User: The target is argininosuccinate lyase from Alphaproteobacteria, possibly a single domain of it: MKTFLTAASAAALLAFQAPAHAEDLEFLLVNDSSADLVEFNVSPASSDDWEGNLMEGGYLAPGYEIGVLIADGATTCVYDIRGSFADGSEAEDYGLDLCDLGEYTFTD

The starting minibinder is: RYEFPALSPHQAEVVIRGGRPYALFRFLPDTFLIIVEPFDSEAEARAFIAENRRRWLARRAAQ

Computed backbone of the complex, before any changes:
Amino acid sequence: MKTFLTAASAAALLAFQAPAHAEDLEFLLVNDSSADLVEFNVSPASSDDWEGNLMEGGYLAPGYEIGVLIADGATTCVYDIRGSFADGSEAEDYGLDLCDLGEYTFTD
Amino acid sequence: RYEFPALSPHQAEVVIRGGRPYALFRFLPDTFLIIVEPFDSEAEARAFIAENRRRWLARRAAQ
């Protein structure tokens, strides 16, 4: 009995209860398009609002990449992504599983 | 090497990951951008942040 097994179960619960990246998510954002990425939004799929522009006042040039780290404390893996480009185009992608996605690439 | 975006410098910082210095840009409280390649030293990471700030300010001044 059984409390030490419960304590080991608590450690196993951490490994077992967080089968995906419930704490932090990280992926590579790649601009493989022909235009500067000037707006970038990522928000949980459960949200109807974009949370903020990660490129505010800046840009990610064609052919460049940058890491994105999401540390919002959410347990969800499912996010929506939006990008806006200097040529006036826009791309949106909904229902992405960021726990399994290592890279997100914008293309023309 | 430093010919990429002028990112918002709000709360830009150097972080150590695996013993190596990275430049991280904390624009939102919970979501960050991080330069994927580590720098050779913390001083070089800070120099990158300073150059990024100059580019960002120049871009805003042109608006």
């Amino acid at each position: 009995m059984k409390t030490f097994l419960t304590a080991a179960s608590a450690a196993a619960l951490l490994a077992f209860q967080a089968p995906a990246h419930a704490e932090d998510l990280e992926f590579l954002l790649v601009n493989d398009s022909s235009a500067d990425l000037v707006e970038f939004n990522v928000s949980p799929a459960s949200s109807d609002d974009w949370e903020g522009n990660l490129m505010e006042g800046g840009y990610l040039a064609p052919g460049y990449e940058i890491g994105v780290l999401i540390a919002d404390g959410a347990t969800t893996c499912v996010y929506d992504i939006r990008g806006s480009f200097a040529d006036g185009s826009e791309a949106e992608d909904y229902g992405l599983d960021l726990c399994d996605l290592g890279e997100y690439t914008f293309t023309d | 090497r430093y010919e990429f975006p002028a990112l918002s410098p709000h709360q830009a910082e150097v972080v150590i990951r695996g013993g190596r210095p990275y430049a991280l840009f904390r624009f939102l409280p919970d979501t960050f951008l991080i330069i994927v390649e580590p720098f050779d030293s913390e001083a070089e990471a800070r120099a990158f942040i300073a150059e990024n700030r100059r580019r960002w300010l120049a871009r805003r001044a042109a608006q």

Where do they meet?

Expert: All structures and binding outcomes here are computed, and none comes from a measurement. Binder F32 and I34 pair through their backbones with target strand residues L69 and G67, while binder L33 rests against the target's hydrophobic L54 and I66. The binder's N-terminal loop follows target Y59, L60 and Y64, and binder R17 forms a salt bridge with target E26. Each candidate is compared with the template, the best design so far, and all substitutions are in the binder.

User: What does A6L do?

Expert: Predicted affinity rises sharply, and this candidate becomes the template. The loop residue keeps its backbone hydrogen bond with target Y59 and now also touches G58. Elsewhere, binder L7, L33 and I34 gain contacts with target M55, V68 and L69, respectively, so the benefit may reflect better seating overall more than leucine's own contact.

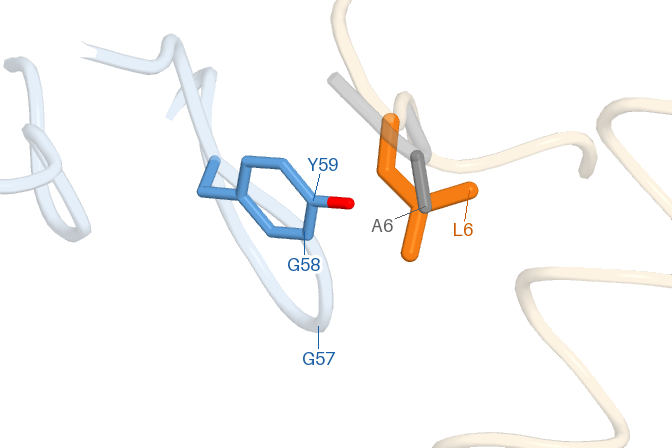
A6L near target G58 and Y59, with the old side chain gray, the new one orange and target residues blue. Only one of the repeated predictions is pictured each time, with dashes for its possible hydrogen bonds; the discussion ignores those that don't recur across predictions.

User: How about L7F/D30Y?

Expert: The pair is predicted to be strongly deleterious. Binder F7 keeps target I66 but loses M55, and Y30 trades a backbone hydrogen bond with target A71 for contact with E51. Either ring may be too bulky for its loop, but their effects cannot be separated.

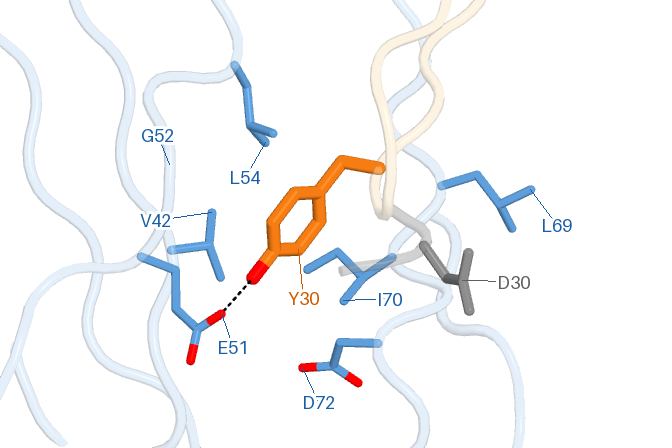
D30Y among target E51, L54, I70 and D72.

User: And S8P?

Expert: It is predicted to be neutral, so the template stays. Serine only grazes target E56, whereas proline lies against L54, M55 and E56. The contacts do not explain why this extra packing brings no gain.

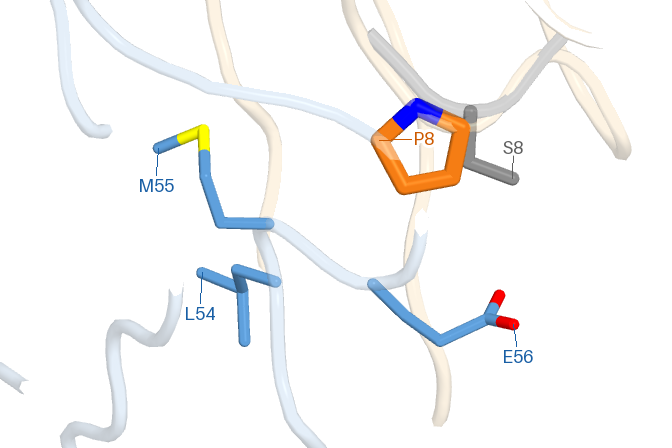
S8P beside target L54, M55 and E56.

User: What happens with D30I/L33Y?

Expert: Predicted affinity falls steeply. Binder I30 loses the backbone bond to target A71, and Y33 leaves target L54, I66 and V68 for L69. Binder F32 also loses its pairing with target L69. Tyrosine may fit the hydrophobic patch poorly, though either substitution could disturb the strand.

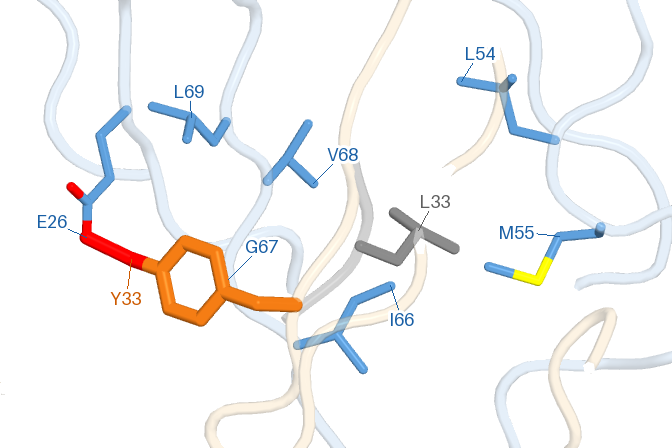
L33Y with target L54, I66, V68 and L69.

User: What about L33A/R59A?

Expert: This is predicted to be highly deleterious, and the binder cannot be placed reliably. In the template, L33 contacts the hydrophobic patch, while helix residue R59 leans on target Y59 and hydrogen-bonds to the backbone of target G57. Alanine is probably too short for either role.

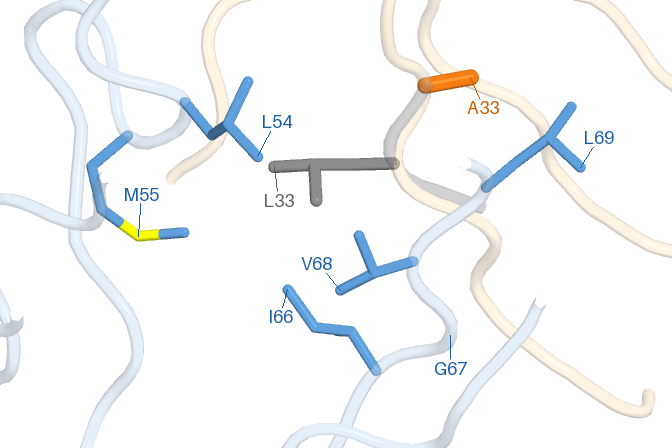
L33A near target L54, I66 and V68.

User: How does P5V/I34Y fare?

Expert: Predicted affinity rises, and both substitutions enter the template. Valine touches target L60 as proline does. On the strand, Y34 keeps the backbone bond with target G67, lies against E26, G67 and V68, and hydrogen-bonds to E26. Binder E3 and F4 also gain backbone bonds with target Y59 and A61. A ring may cover this strand surface well, but the loop could contribute too.

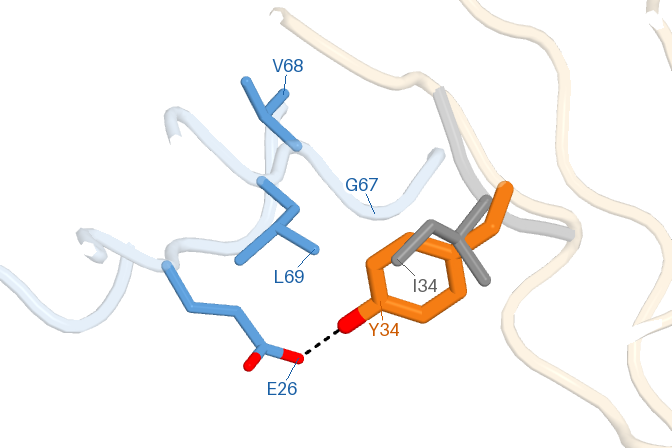
I34Y beside target E26, G67, V68 and L69.

User: What comes of L6G/F27Q?

Expert: A large fall in predicted affinity, with no trustworthy bound arrangement. The template's L6 touches target G58 and Y59, and its F27 touches target L54. Glycine may loosen the loop, and polar glutamine may be a poor partner for leucine.

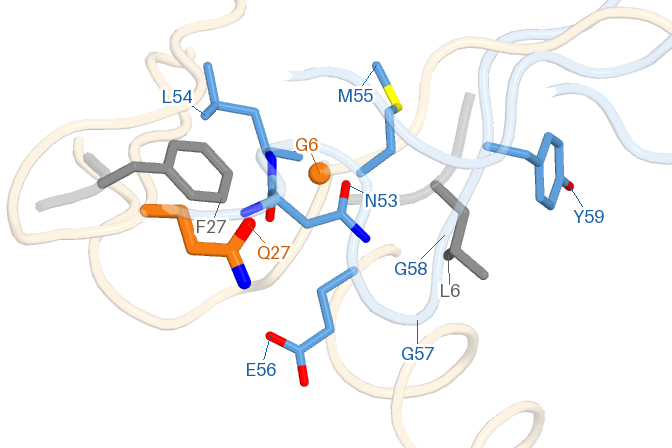
L6G/F27Q laid onto the template's pose, near target L54, G58 and Y59.

User: Does V36P change anything?

Expert: Predicted affinity holds steady, and valine stays. Both residues contact target L28, E65 and I66 from just beyond the binder strand, suggesting that either compact nonpolar side chain serves. Binder R59 loses its bond to target G57 at no evident cost.

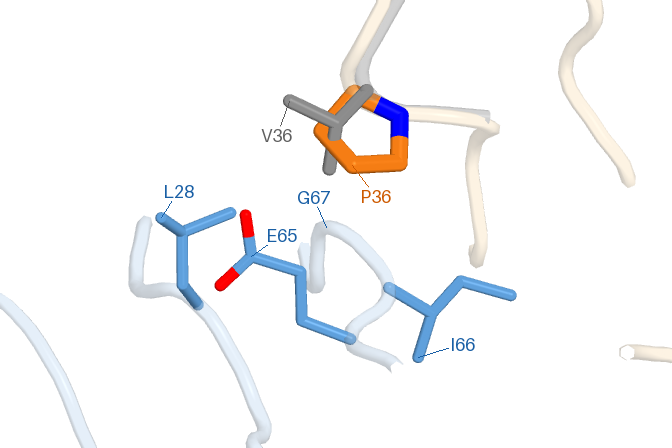
V36P against target L28, E65 and I66.

User: And L6P/L28A?

Expert: The candidate is predicted to be severely deleterious, and its placement is uncertain. Proline lacks an amide hydrogen and restricts the backbone, which could disrupt position 6's pairing with target Y59. Binder L28 only brushes target G52 in the template, but its replacement may matter as well.

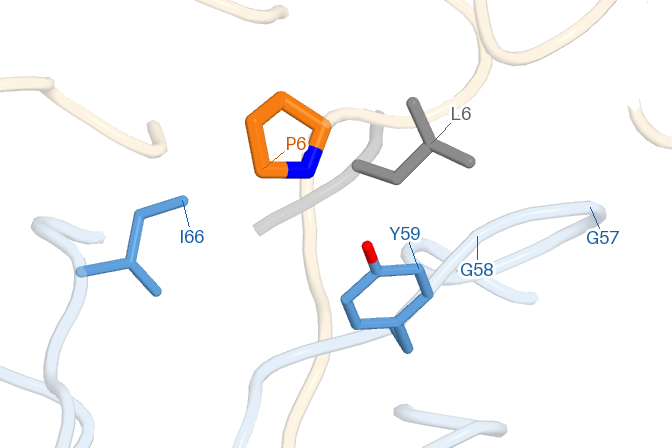
L6P laid onto the template's pose, near target G57, G58 and Y59.

User: What is the outcome of F4G/S8P?

Expert: It is predicted to be beneficial, and both are carried forward. Glycine gives up phenylalanine's packing against target A61 and Y64 but keeps the backbone bond to A61, while binder V5 moves from target L60 to Y64 and I66. Binder P8 again meets target L54, M55 and E56. S8P alone is neutral on an earlier template, which hints that glycine lets the loop settle, though the two may cooperate.

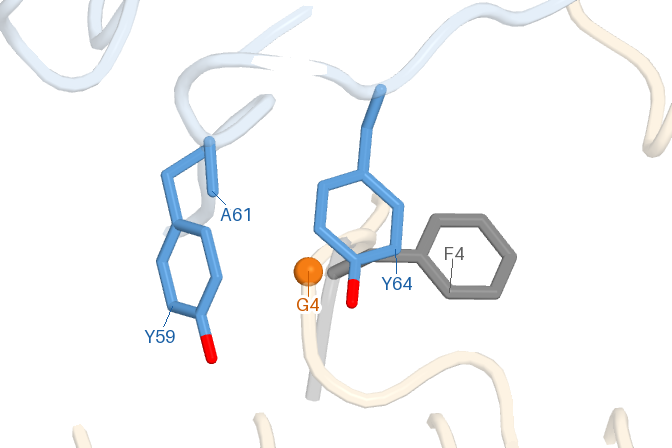
F4G beside target Y59, A61 and Y64.

User: What about L33H/Y34L?

Expert: Predicted affinity falls, and the binder shifts. Its L34 takes over the target patch of L54, I66 and V68, while H33 replaces binder F32 in pairing with target L69. Tyrosine's bond to target E26 is gone. The strand appears to slip by one residue, perhaps to keep a leucine on the patch.

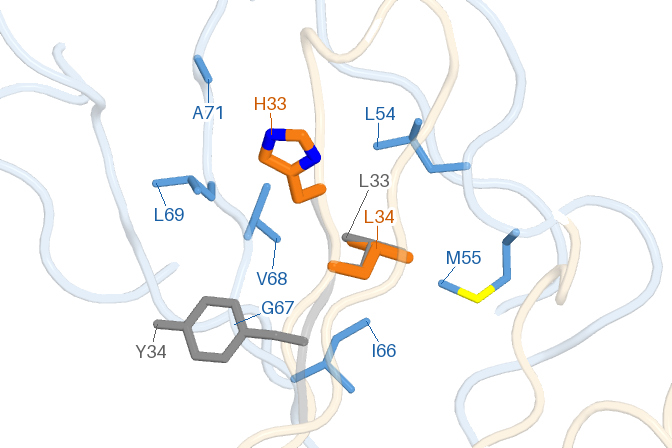
L33H/Y34L with target L54, I66, V68 and L69.

User: How does Y34H compare?

Expert: It is predicted to be neutral, leaving tyrosine in place. Histidine loses contact with target V68 but preserves the hydrogen bond to E26 and the backbone pairing with G67, so a smaller ring seems sufficient.

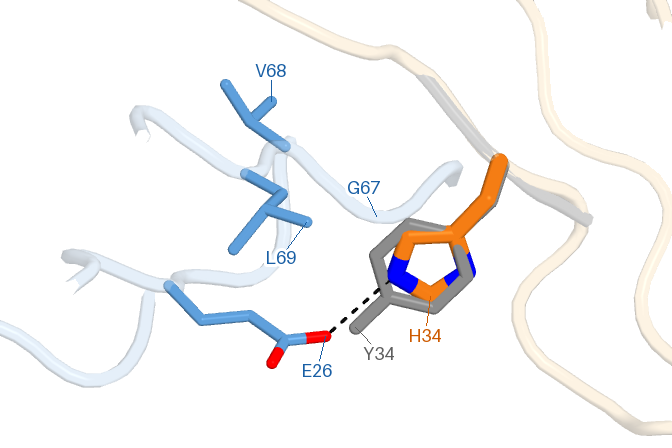
Y34H near target E26, G67 and V68.

User: And E3Y?

Expert: Predicted affinity is essentially unchanged, and the template keeps E3. Either residue hydrogen-bonds to target Y59 through its own backbone, which probably makes the side chain unimportant.

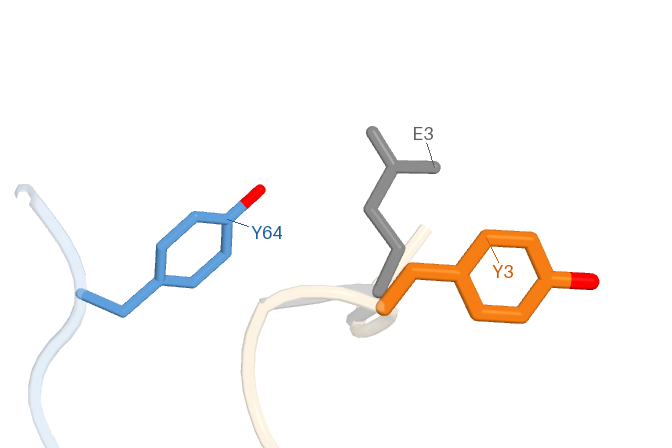
E3Y beside target Y64.

User: What does G4E/R17E do?

Expert: Together they are predicted to be deleterious. Binder E17 loses the salt bridge with target E26 and carries the same charge as that former partner. Binder E4 keeps the bond to target A61 and touches Y64, while binder V5 retreats from target Y64 and I66 to L60. Either change could account for the loss.

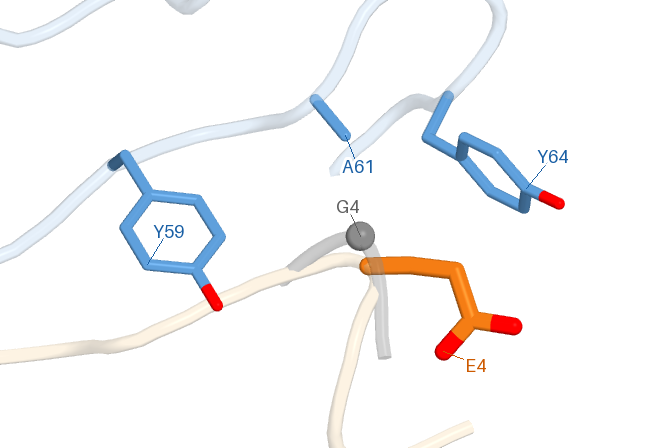
G4E near target Y59, A61 and Y64.

User: How about L6S/F27M?

Expert: The pair is predicted to be neutral and is not adopted. Serine retains leucine's contacts with target G58 and Y59, including the backbone bond, and methionine replaces phenylalanine against target L54. Binder L28 and T31 gain contact with L54 as P8 loses it. In this setting, position 6 apparently needs no large hydrophobic side chain.

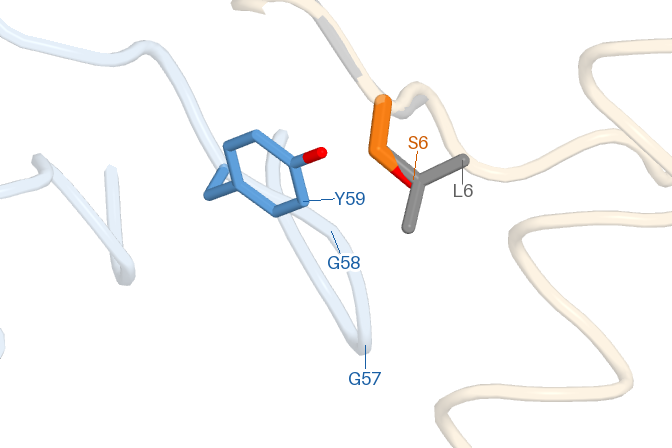
L6S beside target G57, G58 and Y59.

User: What happens with T31E?

Expert: Predicted affinity falls. Threonine on the binder strand only skims target L54, L69 and I70. Glutamate rests against I70 but brings its negative charge close to target E51, so repulsion is a likely cause. Binder L7 also loses contact with target M55.

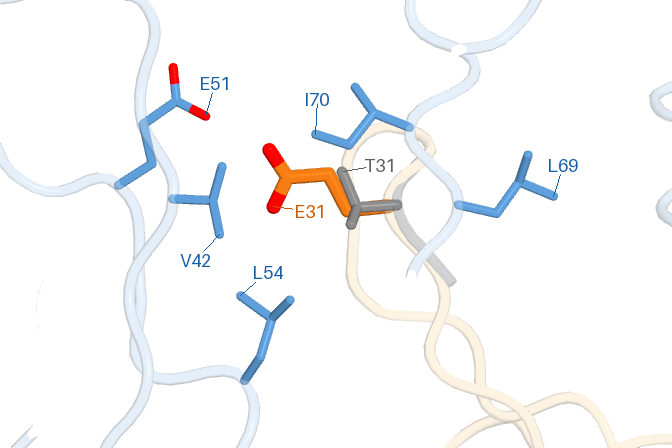
T31E near target E51 and I70, with the old binder laid onto the new pose.

User: And G4M?

Expert: This substitution is predicted to be deleterious. Methionine keeps the backbone bond with target A61 and adds packing against A61 and Y64, so the contacts alone do not explain the loss. Glycine may allow a loop shape that larger residues adopt less easily.

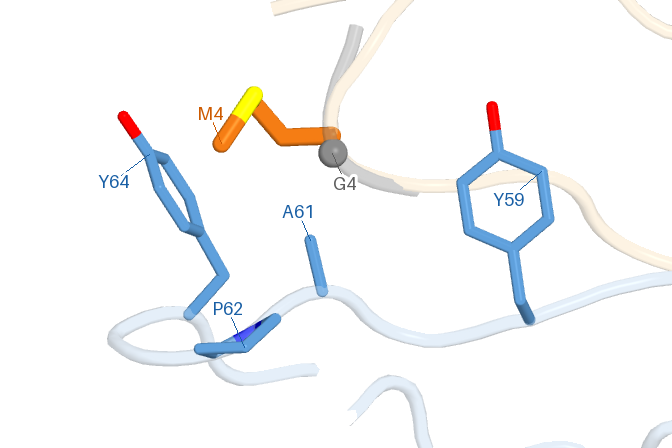
G4M among target Y59, A61, P62 and Y64.

User: How does F32V/Y34F fare?

Expert: Predicted affinity stays level, and the template stands. Valine preserves the packing and backbone pairing with target L69. Phenylalanine loses the hydrogen bond to target E26 but still covers E26, G67 and V68, suggesting that the ring matters more than tyrosine's hydroxyl.

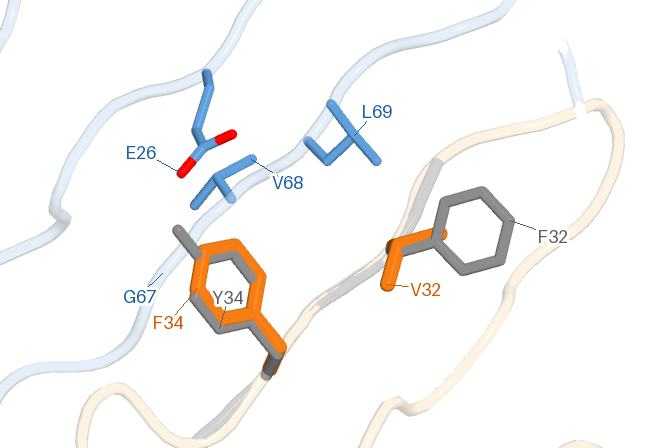
F32V/Y34F near target E26, G67, V68 and L69, with the old binder laid onto the new pose.

User: Which design ranks best overall?

Expert: The one carrying F4G/P5V/A6L/S8P/I34Y, with predicted affinity far above that of the start: RYEGVLLPPHQAEVVIRGGRPYALFRFLPDTFLYIVEPFDSEAEARAFIAENRRRWLARRAAQ

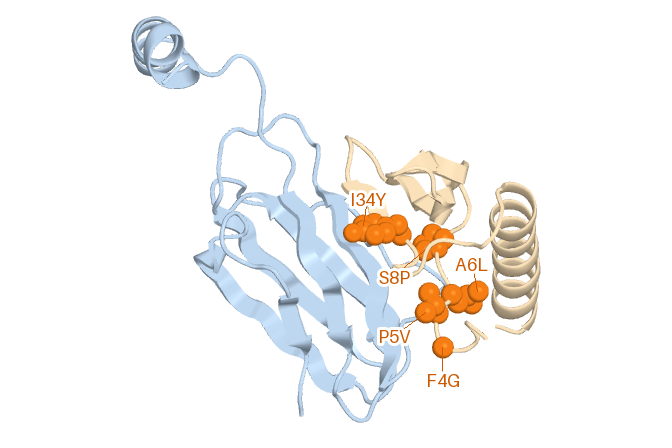
The whole final complex, with the target pale blue, the binder pale orange and side chains that differ from the start as orange spheres.

User: What does this target want from a binder?

Expert: The predictions favor a strand whose positions 32 and 34 pair with the backbone of target L69 and G67, with binder D30 holding target A71 alongside. They favor leucine at 33 against target L54, I66 and V68, and an aromatic ring at 34 beside target E26. Nonpolar residues flank the strand: phenylalanine or methionine at 27, and valine or proline at 36.

In the binder's N-terminal loop, the preferred arrangement has glycine at 4 bonded to target A61, valine at 5 against Y64 and I66, a residue at 6 that keeps the backbone bond with Y59, and proline at 8 over L54, M55 and E56. The best design also retains R17 opposite target E26, and helix residues W56 and R59 along the target loop from E56 to Y59.

The predictions argue against a negative charge at binder position 31 and a long side chain at 4. With less certainty, because the substitutions come in pairs, they also disfavor replacing L33, bulky residues at 30, glycine or proline at 6, and reversing the charge at 17.